# Reshaping a minibinder against a phage head-tail connector

A phenylalanine sits at the start of a target helix, offering a broad, oily ring at the edge of a site otherwise rich in lysine and arginine. The target is a phage gp6-like head-tail connector protein from an unclassified Sulfitobacter, and the binder is a helical miniprotein of 63 residues. Every structure and binding effect described here is computed, not measured.

Target sequence: MEIMDEIAPAVTVEDFLAATHMPEGDAADRFAIEMALSAAEAMVTTATGRPLSERLCRFELPAGWATWSVPVLPVSSVEMVEAQNILGAWVELGAVAVLRDAYSAPVVELVPVTASRLRITVKAGYAENPLPQLRQAVILLAKEWFEAGIAVEDQGKLELSFGALRLIKQVRYRPAAQFGWVG

Starting binder: MDAEEFLKKWFMKSPDEEVDFFQEYFPGASPEEIREFIEEIDEMDDDDFEAIPELFQAFLESQ

Predicted starting complex, target first:
């Protein structure tokens, strides 16, 4: 999955301070909180398959699948479907995709095409009001890391706690298995 | 790696990576067995969440 556009934070430093009732602190504290929130949002997005804000996501897949279970939720639209030609260039296809179950278990139905690879771009994530568990998990992780004094540049020390894992499990999206094709 | 570390790493895998991730630690496990275990975890109530590390350990030992 490639993210094709810039993303605004789903939880601001102001949101974090209000939710945790923590003192504002100095400029260094605010920067550390901002970095922890950014890292926590990336981690929660990966663990849940639920982008906290809307973005363009591009996926590469084998050609010839009749259906494709999208590994992110929600999906508001299929923006583009491309096929790779024999020269390796990507060519946009028209009218080959139908999106179903956009807000529950997104599936793209595909017309068969003569190509080796497909590339599908979708608009995915919450336009507004993500599930409360998503924001809560981000705030919890960022607070734990900030209070522990963990430098977010040291990604080897960033860990999910059991509290965050519970919130993630409640809302974790799992796409359906692929059917009707052998590759 | 203990069951708790496995769970933390598993949840960081994208859905497309889960079967390969499980097979890295369970080379003899089939994709069908892995999907069955994952479905059992997905159906678990939130009240049972603290048992997930023990369930992972039992799954690991049963293979």
């Amino acid at each position: 999955m490639e993210i094709m556009d810039e993303i605004a934070p789903a939880v601001t430093v102001e949101d974090f301070l209000a939710a945790t009732h923590m003192p504002e602190g100095d400029a260094a504290d605010r920067f550390a909180i901002e970095m922890a929130l950014s890292a926590a949002e990336a981690m929660v997005t990966t663990a849940t398959g639920r982008p906290l804000s809307e973005r363009l996501c591009r996926f590469e897949l084998p050609a010839g699948w009749a259906t494709w279970s999208v590994p992110v939720l929600p999906v508001s639209s299929v923006e583009m479907v491309e096929a790779q030609n024999i020269l390796g260039a990507w060519v946009e296809l028209g009218a080959v995709a139908v999106l179903r179950d956009a807000y529950s278990a997104p599936v793209v139905e595909l017309v068969p095409v003569t190509a080796s690879r497909l590339r599908i771009t979708v608009k995915a994530g919450y336009a507004e009001n993500p599930l409360p568990q998503l924001r809560q998990a981000v705030i919890l992780l960022a607070k734990e890391w900030f209070e522990a004094g963990i430098a977010v540049e040291d990604q080897g020390k960033l860990e999910l706690s059991f509290g965050a894992l519970r919130l993630i499990k409640q809302v974790r999206y799992r796409p359906a298995a692929q059917f009707g094709w052998v590759g | 790696m203990d069951a708790e570390e496995f769970l933390k790493k598993w949840f960081m895998k994208s859905p497309d990576e889960e079967v390969d991730f499980f097979q890295e630690y369970f080379p003899g496990a089939s994709p069908e067995e892995i999907r069955e275990f994952i479905e059992e975890i997905d159906e678990m109530d939130d009240d049972d969440f603290e048992a997930i590390p023990e369930l992972f350990q039992a799954f690991l030992e049963s293979q």

That phenylalanine is the target's F162, and its helix also carries L165, R166, I168, K169 and Q170. The loop before it holds E159, L160 and S161, and the loop after it holds R172 through P175. T46 and A47 join the site from another target helix.

Each round makes one or two swaps in the baseline, the best binder so far. Swapped residues always belong to the binder, and residues numbered above 63 always belong to the target.

## The loops and their neighbours

Round 1 combines S14P, in the loop after helix 1, with P31E in helix 3. Neither old residue has a steady target contact. The predicted effect on affinity is beneficial, and the pair enters the baseline. P14 rests against the target's T46 and the binder's D16 gains contact with P175, while E31 stays clear. Proline may stiffen the loop while adding nonpolar surface, though the two swaps cannot be separated.

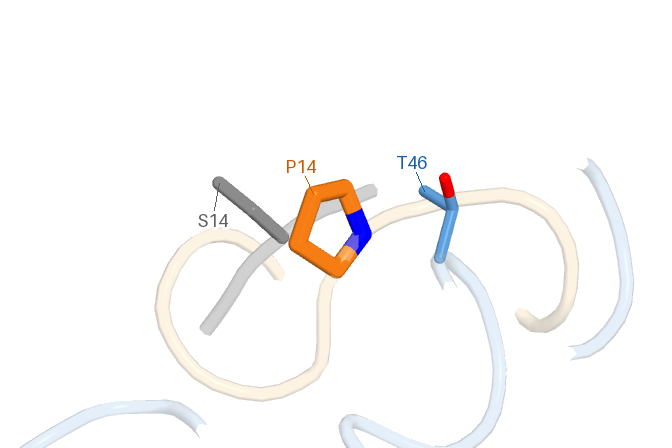
S14P beside target T46, with the old side chain gray, the new one orange and target residues blue. In every panel, a dashed line is a polar contact in that particular model; the discussion ignores those that don't recur across predictions.

Round 2 tries I52M in helix 4, where isoleucine leans on target K169. Predicted binding is essentially unaffected, so the baseline stands. Methionine makes no steady contact, and the binder's D46 loses its hydrogen bond to Q170. Direct contact from position 52 appears dispensable, at least when the replacement is nonpolar.

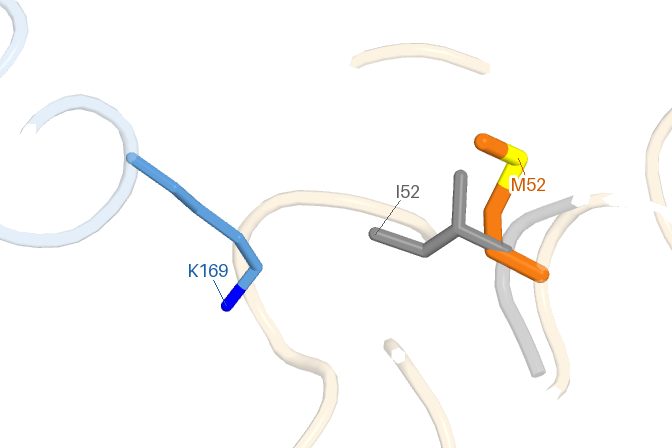
I52M with target K169.

Round 3 pairs M12A in helix 1 with D16S in helix 2. M12 lies against target L160, and D16 against P71 and P175. Carrying both swaps, the binder is predicted to hold the target more strongly than the baseline does, and both are kept. A12 only grazes target T46 and L160, S16 retains P175, and the binder's D46 gains a salt bridge to R166. Smaller side chains may let the binder settle differently, although neither swap can claim the gain alone.

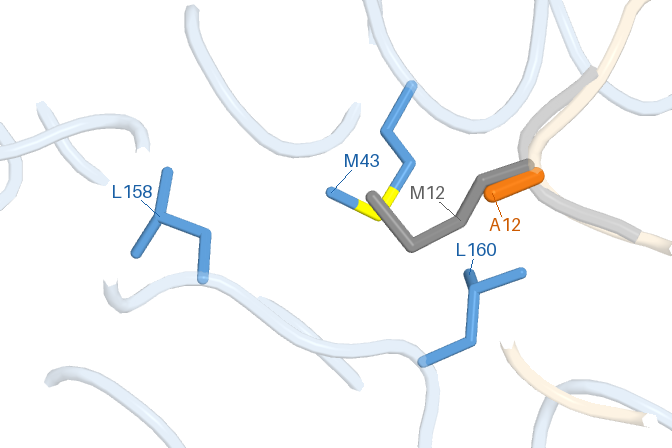
M12A near target M43, L158 and L160.

Round 4 makes M44I in the loop between helices 3 and 4, where methionine's backbone hydrogen bonds to target K169. The expected effect on affinity is favorable, and I44 joins the baseline. The backbone bond persists, and the binder's P53 picks up contact with F162. The branched side chain may steady the loop, since it adds no target contact of its own.

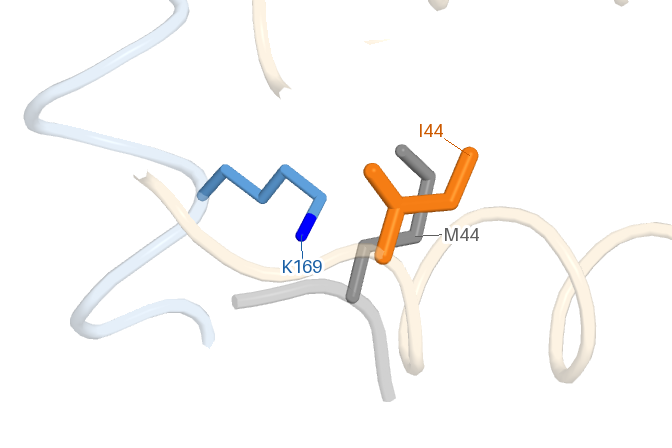
M44I with target K169.

## Facing R172 and R174

Round 5 tries D42L in helix 3. The aspartate lies against target R174, forms a salt bridge with it and hydrogen bonds to K169 through its backbone. Predicted binding suffers badly, and the swap is dropped. Leucine still touches R174, but the salt bridge and backbone bond are gone. Nonpolar contact seems a poor substitute for a carboxylate beside this arginine.

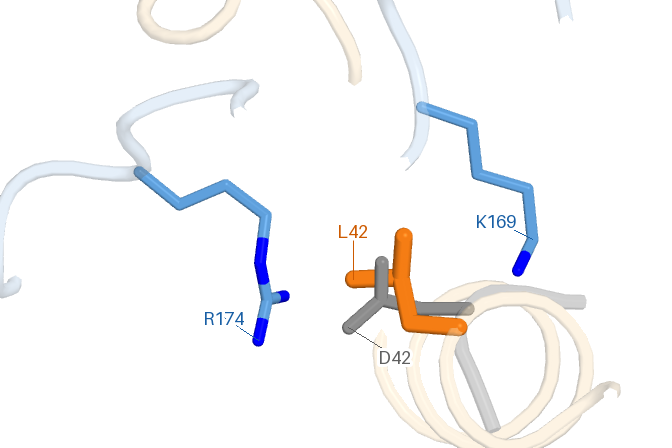
D42L with target K169 and R174.

Round 6 makes W10R in helix 1, where tryptophan only brushes target R172 and R174. With arginine there, the modelled interaction is much weaker than the baseline's, so W10 stays. R10 places positive charge close to both arginines, and repulsion is the likely cost. Losing a large ring may also disturb the binder's own packing.

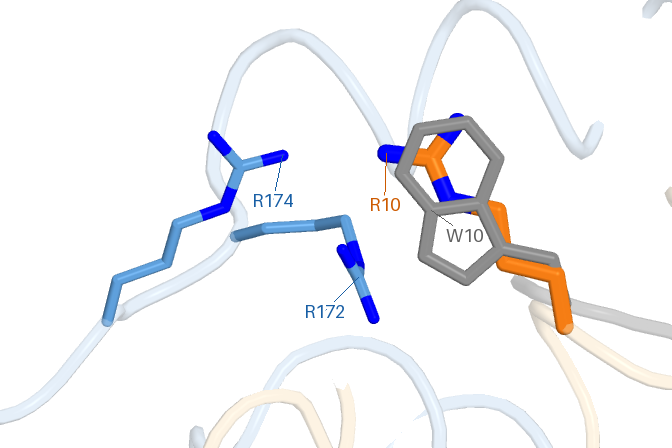
W10R with target R172 and R174.

Round 7 combines E18Q in helix 2 with D42E. E18 forms salt bridges with target R172 and R174, while D42 holds R174 and K169 as before. The predicted effect on affinity is detrimental, and neither swap is kept. Q18 reaches both arginines, but with neutral hydrogen bonds. E42 keeps the R174 salt bridge and loses the backbone bond to K169. Either the missing charge or the longer acid could be responsible.

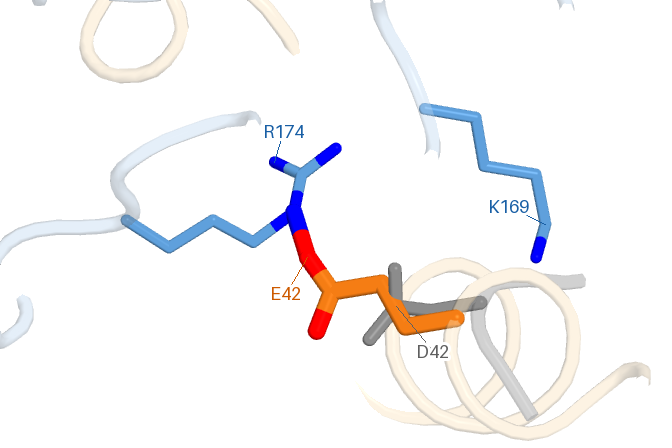
D42E with target K169 and R174.

## Along the F162 helix and its flanks

Round 8 pairs D46E, in the loop before helix 4, with I52K. The binder's D46 forms a salt bridge and a backbone hydrogen bond with target R166, plus a hydrogen bond with Q170, while I52 touches K169. Modelled binding suffers, and the baseline is unchanged. E46 keeps Q170 but lets go of R166, and K52 has no steady contact. Glutamate may be too long for this spot, and lysine may be unwelcome at a nonpolar position near K169.

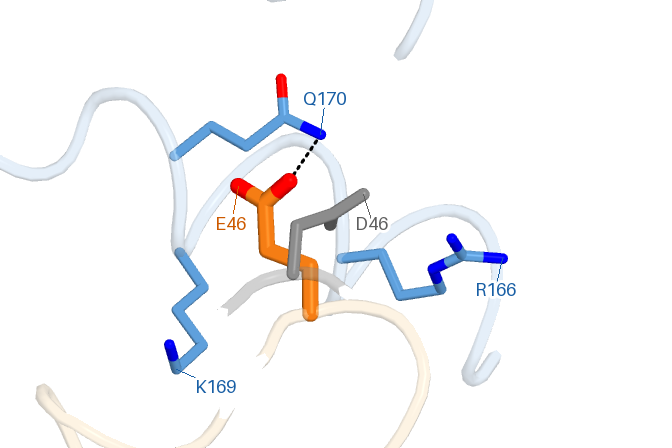
D46E with target R166, K169 and Q170.

Round 9 tries L7I in helix 1, where leucine makes only glancing contact with target L165. The computed interaction roughly matches the baseline's, so L7 remains. Isoleucine grazes L165 in the same way, and a few neighbouring contacts drop out at no evident cost. This position seems to accept either nonpolar shape.

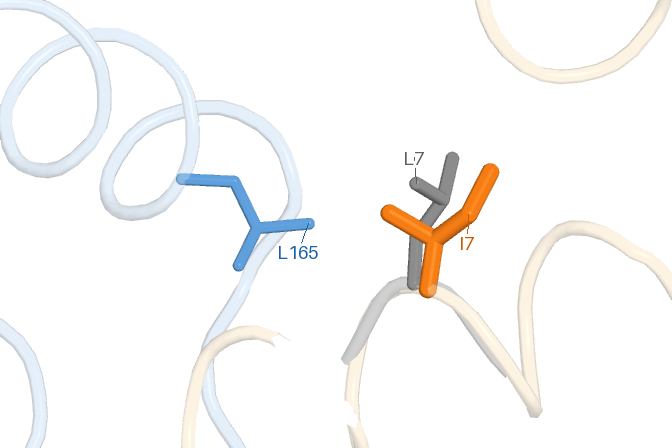
L7I with target L165.

Round 10 makes E4V and K8H in helix 1. E4 rests on target F162, while K8 forms a salt bridge with E159 and lies along L160 and S161. The expected effect on affinity is strongly detrimental, and both are discarded. V4 loses F162. H8 hydrogen bonds to the L160 backbone and touches L165, but gives up the salt bridge. The shorter side chains may cover this end of the site less well, with the share of each unknown.

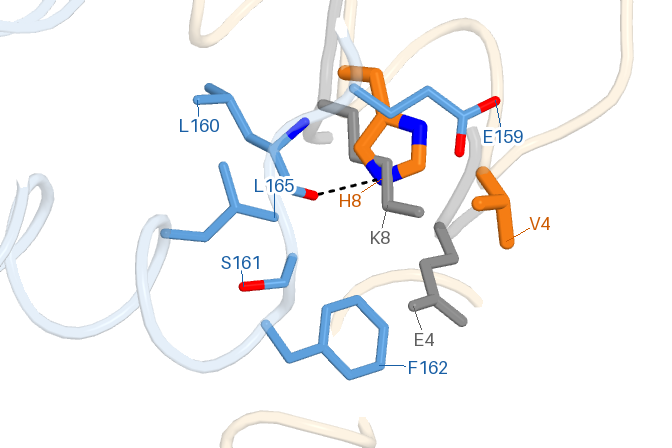
K8H and E4V with target E159, L160, S161, F162 and L165.

Round 11 combines E31Y in helix 3 with E50W in helix 4. E31 has no steady contact, and E50 just skims target F162. Predicted binding falls sharply, so both glutamates stay. Y31 reaches A177 and W50 presses on F162, but the binder's K8 loses L160 and S161, and its K13 loses a backbone bond to R172. The rings may shift the binder, and removing two acids may reduce its attraction to a basic site. New contacts alone do not make a better design.

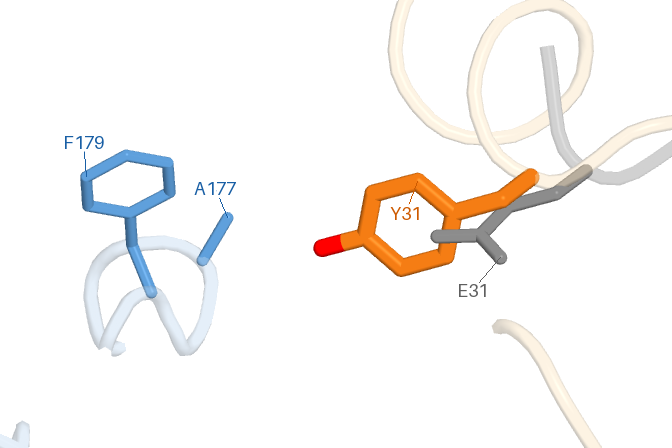
E31Y near target A177 and F179.

Round 12 pairs D42K with F49Y in helix 4. D42 is the salt bridge partner of target R174, and F49 nestles among F162, L165, R166 and K169. Carrying these swaps, the binder is predicted to bind far more weakly than the baseline, and the pair is set aside. K42 hardly reaches K169 or R174, and Y49 keeps only K169, now with a hydrogen bond. Charge reversal at 42 is a likely cost, given round 5, and the added hydroxyl may pull the ring from its nonpolar seat.

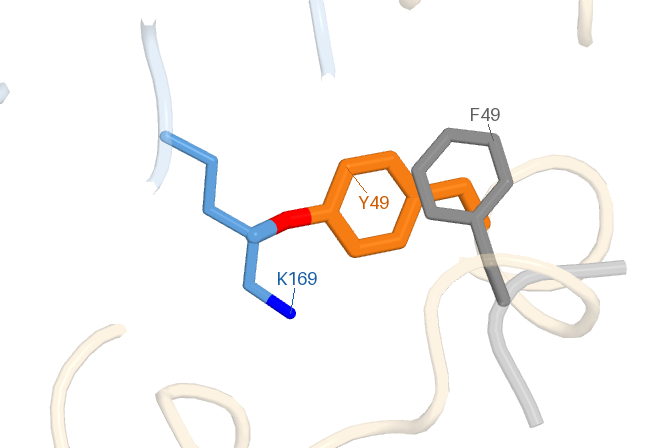
F49Y with target K169, the old binder laid onto the new pose.

Round 13 makes K8D alone, replacing the lysine that pairs with target E159 and runs along L160 and S161. The predicted effect on affinity is severely detrimental, and the swap is rejected. D8 loses those contacts and puts negative charge near E159, while the binder's E4 comes off F162. Repulsion and the loss of lysine's long hydrocarbon stem probably both matter.

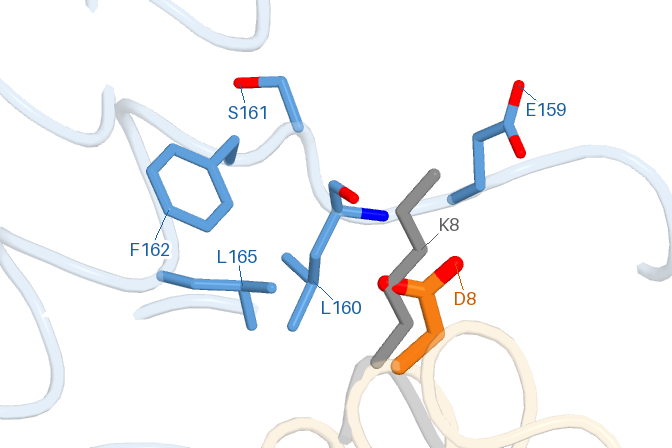
K8D with target E159, L160, S161, F162 and L165.

## Across the site, from R174 to E159

Round 14 tries P15V at the start of helix 2, where proline touches target A47, T48, R172, Y173 and R174. Predicted binding improves, and V15 enters the baseline. Valine keeps only R172 and R174. Elsewhere the binder's A12 gains L160 and its D46 packs against Q170, while K8 loses its salt bridge. The contacts do not explain the gain, though a less constrained backbone may help.

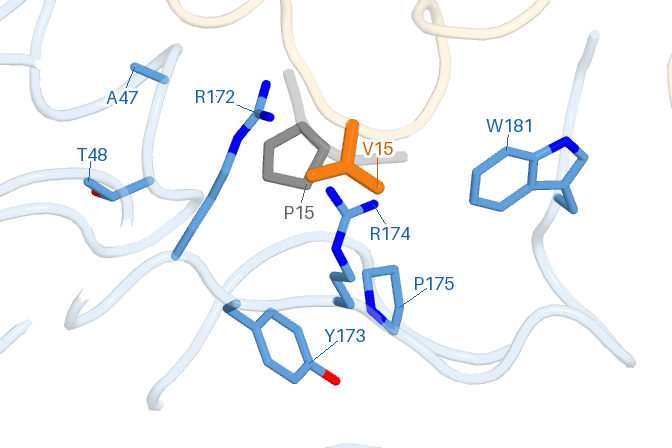
P15V among target A47, T48, R172 to P175 and W181.

Round 15 combines E24S in helix 2 with F49H. E24 has no steady contact, whereas F49 spans target F162, L165, R166 and K169. The resulting interaction is modelled as weaker than the baseline's, so neither is retained. S24 stays clear, H49 touches only R166, and the binder's D46 loses its salt bridge to that arginine. As with tyrosine, a more polar ring seems to fit poorly, though both were tried alongside another swap.

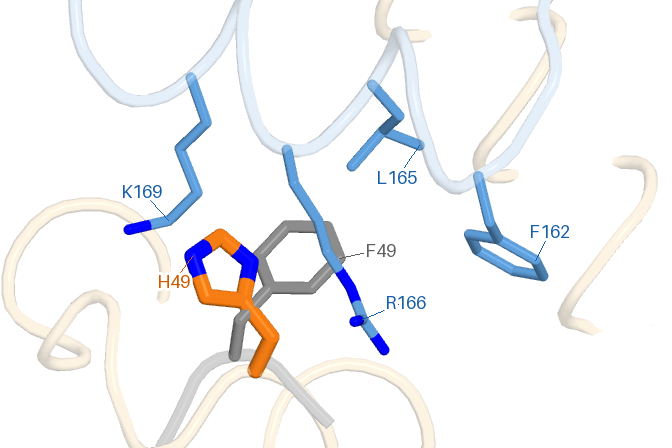
F49H with target F162, L165, R166 and K169.

Round 16 makes I52Q, again replacing the isoleucine beside target K169. The expected effect on affinity is very unfavorable, and I52 stays. Glutamine still touches K169, although D42's backbone bond to that lysine disappears. Since methionine lost the contact harmlessly, nonpolar character probably matters more here than touching the target, perhaps by supporting the binder's fold.

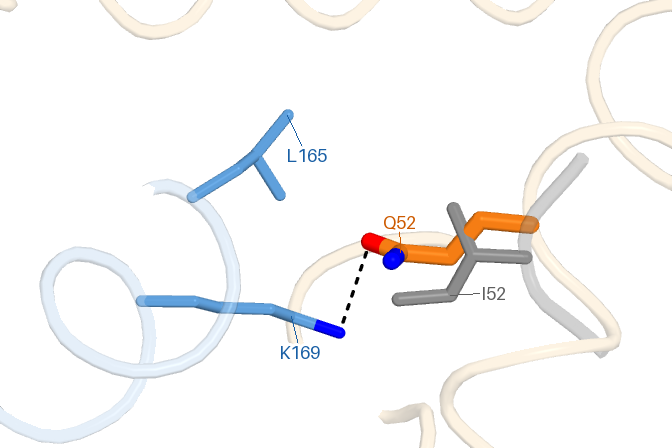
I52Q with target L165 and K169.

Round 17 pairs E5K with K8L in helix 1. E5 has no steady contact in this baseline, and K8 lies along target L160, S161 and L165. Computed binding improves, and both swaps are carried forward. K5 forms a salt bridge with E159, L8 adds F162 to the old lysine's contacts, and the binder's L7 also reaches F162. The pair seems to divide the work, with charge at 5 and nonpolar packing at 8, which histidine and aspartate supply less well.

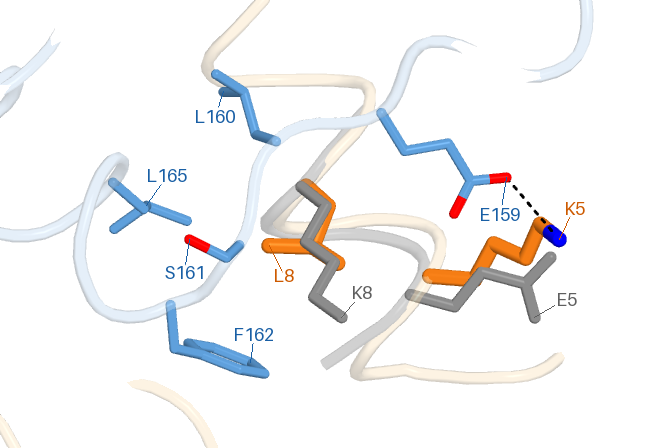
K8L and E5K with target E159, L160, S161, F162 and L165.

Round 18 combines L7N with I52T. L7 now rests on target F162, and I52 on K169. Carrying the pair, the binder has a far weaker predicted interaction than the baseline, and both are dropped. N7 merely brushes L165 and K169, T52 has no steady contact, and backbone bonds from the binder's W10 and I41 are lost. Smaller, more polar residues probably weaken the packing, though their separate effects are unknown.

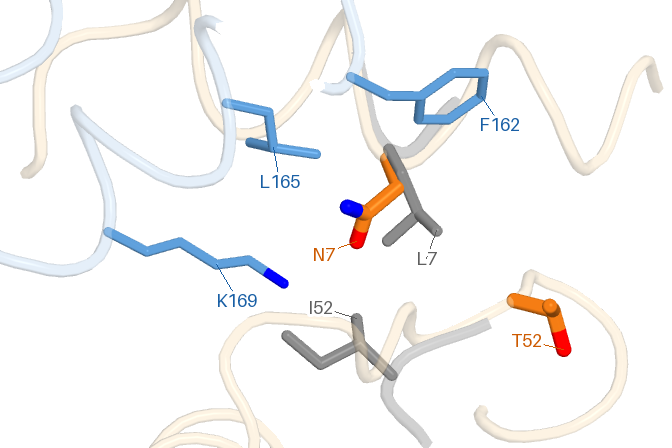
L7N and I52T with target F162, L165 and K169.

## The interface as a whole

The best design is the baseline from round 17, carrying E5K, K8L, M12A, S14P, P15V, D16S, P31E and M44I. Its interface is modelled with confidence, and it is predicted to bind far better than the starting binder.

Final binder: MDAEKFLLKWFAKPVSEEVDFFQEYFPGASEEEIREFIEEIDEIDDDDFEAIPELFQAFLESQ

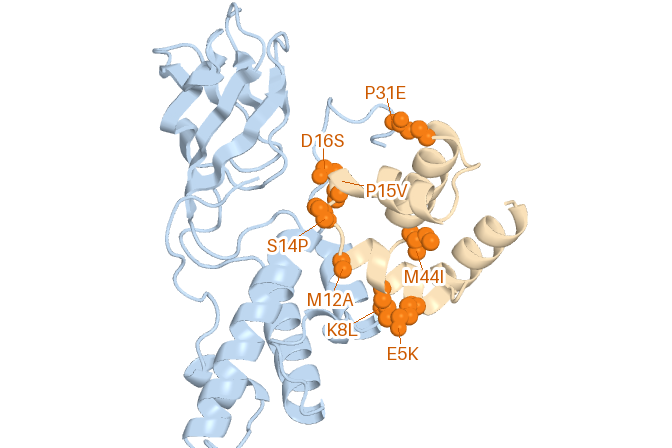
The whole final complex, with the target pale blue, the binder pale orange and side chains that differ from the start as orange spheres.

The predictions favor nonpolar cover for the target's L160, F162, L165 and the stem of K169, supplied by the binder's L7, L8, F11 and F49. Position 52 does best with a nonpolar residue such as isoleucine or methionine. Compact A12, P14 and V15 suit the turn out of helix 1, and isoleucine is preferred to methionine at 44.

Around that patch, they favor matched charges: binder E18 facing target R172 and R174, D42 facing R174, D46 facing R166 and Q170, and K5 facing E159. Backbone hydrogen bonds from binder positions 10 and 13 to R172, and from 41 and 44 to K169, complete the modelled interface.

They disfavor positive charge at binder positions 10 and 42, an acid at 8, leucine at 42 and glutamine at 52. On the less certain evidence of paired swaps, also avoid polar replacements at 7 and 49, longer acids at 42 and 46, and bulky rings at 31 and 50.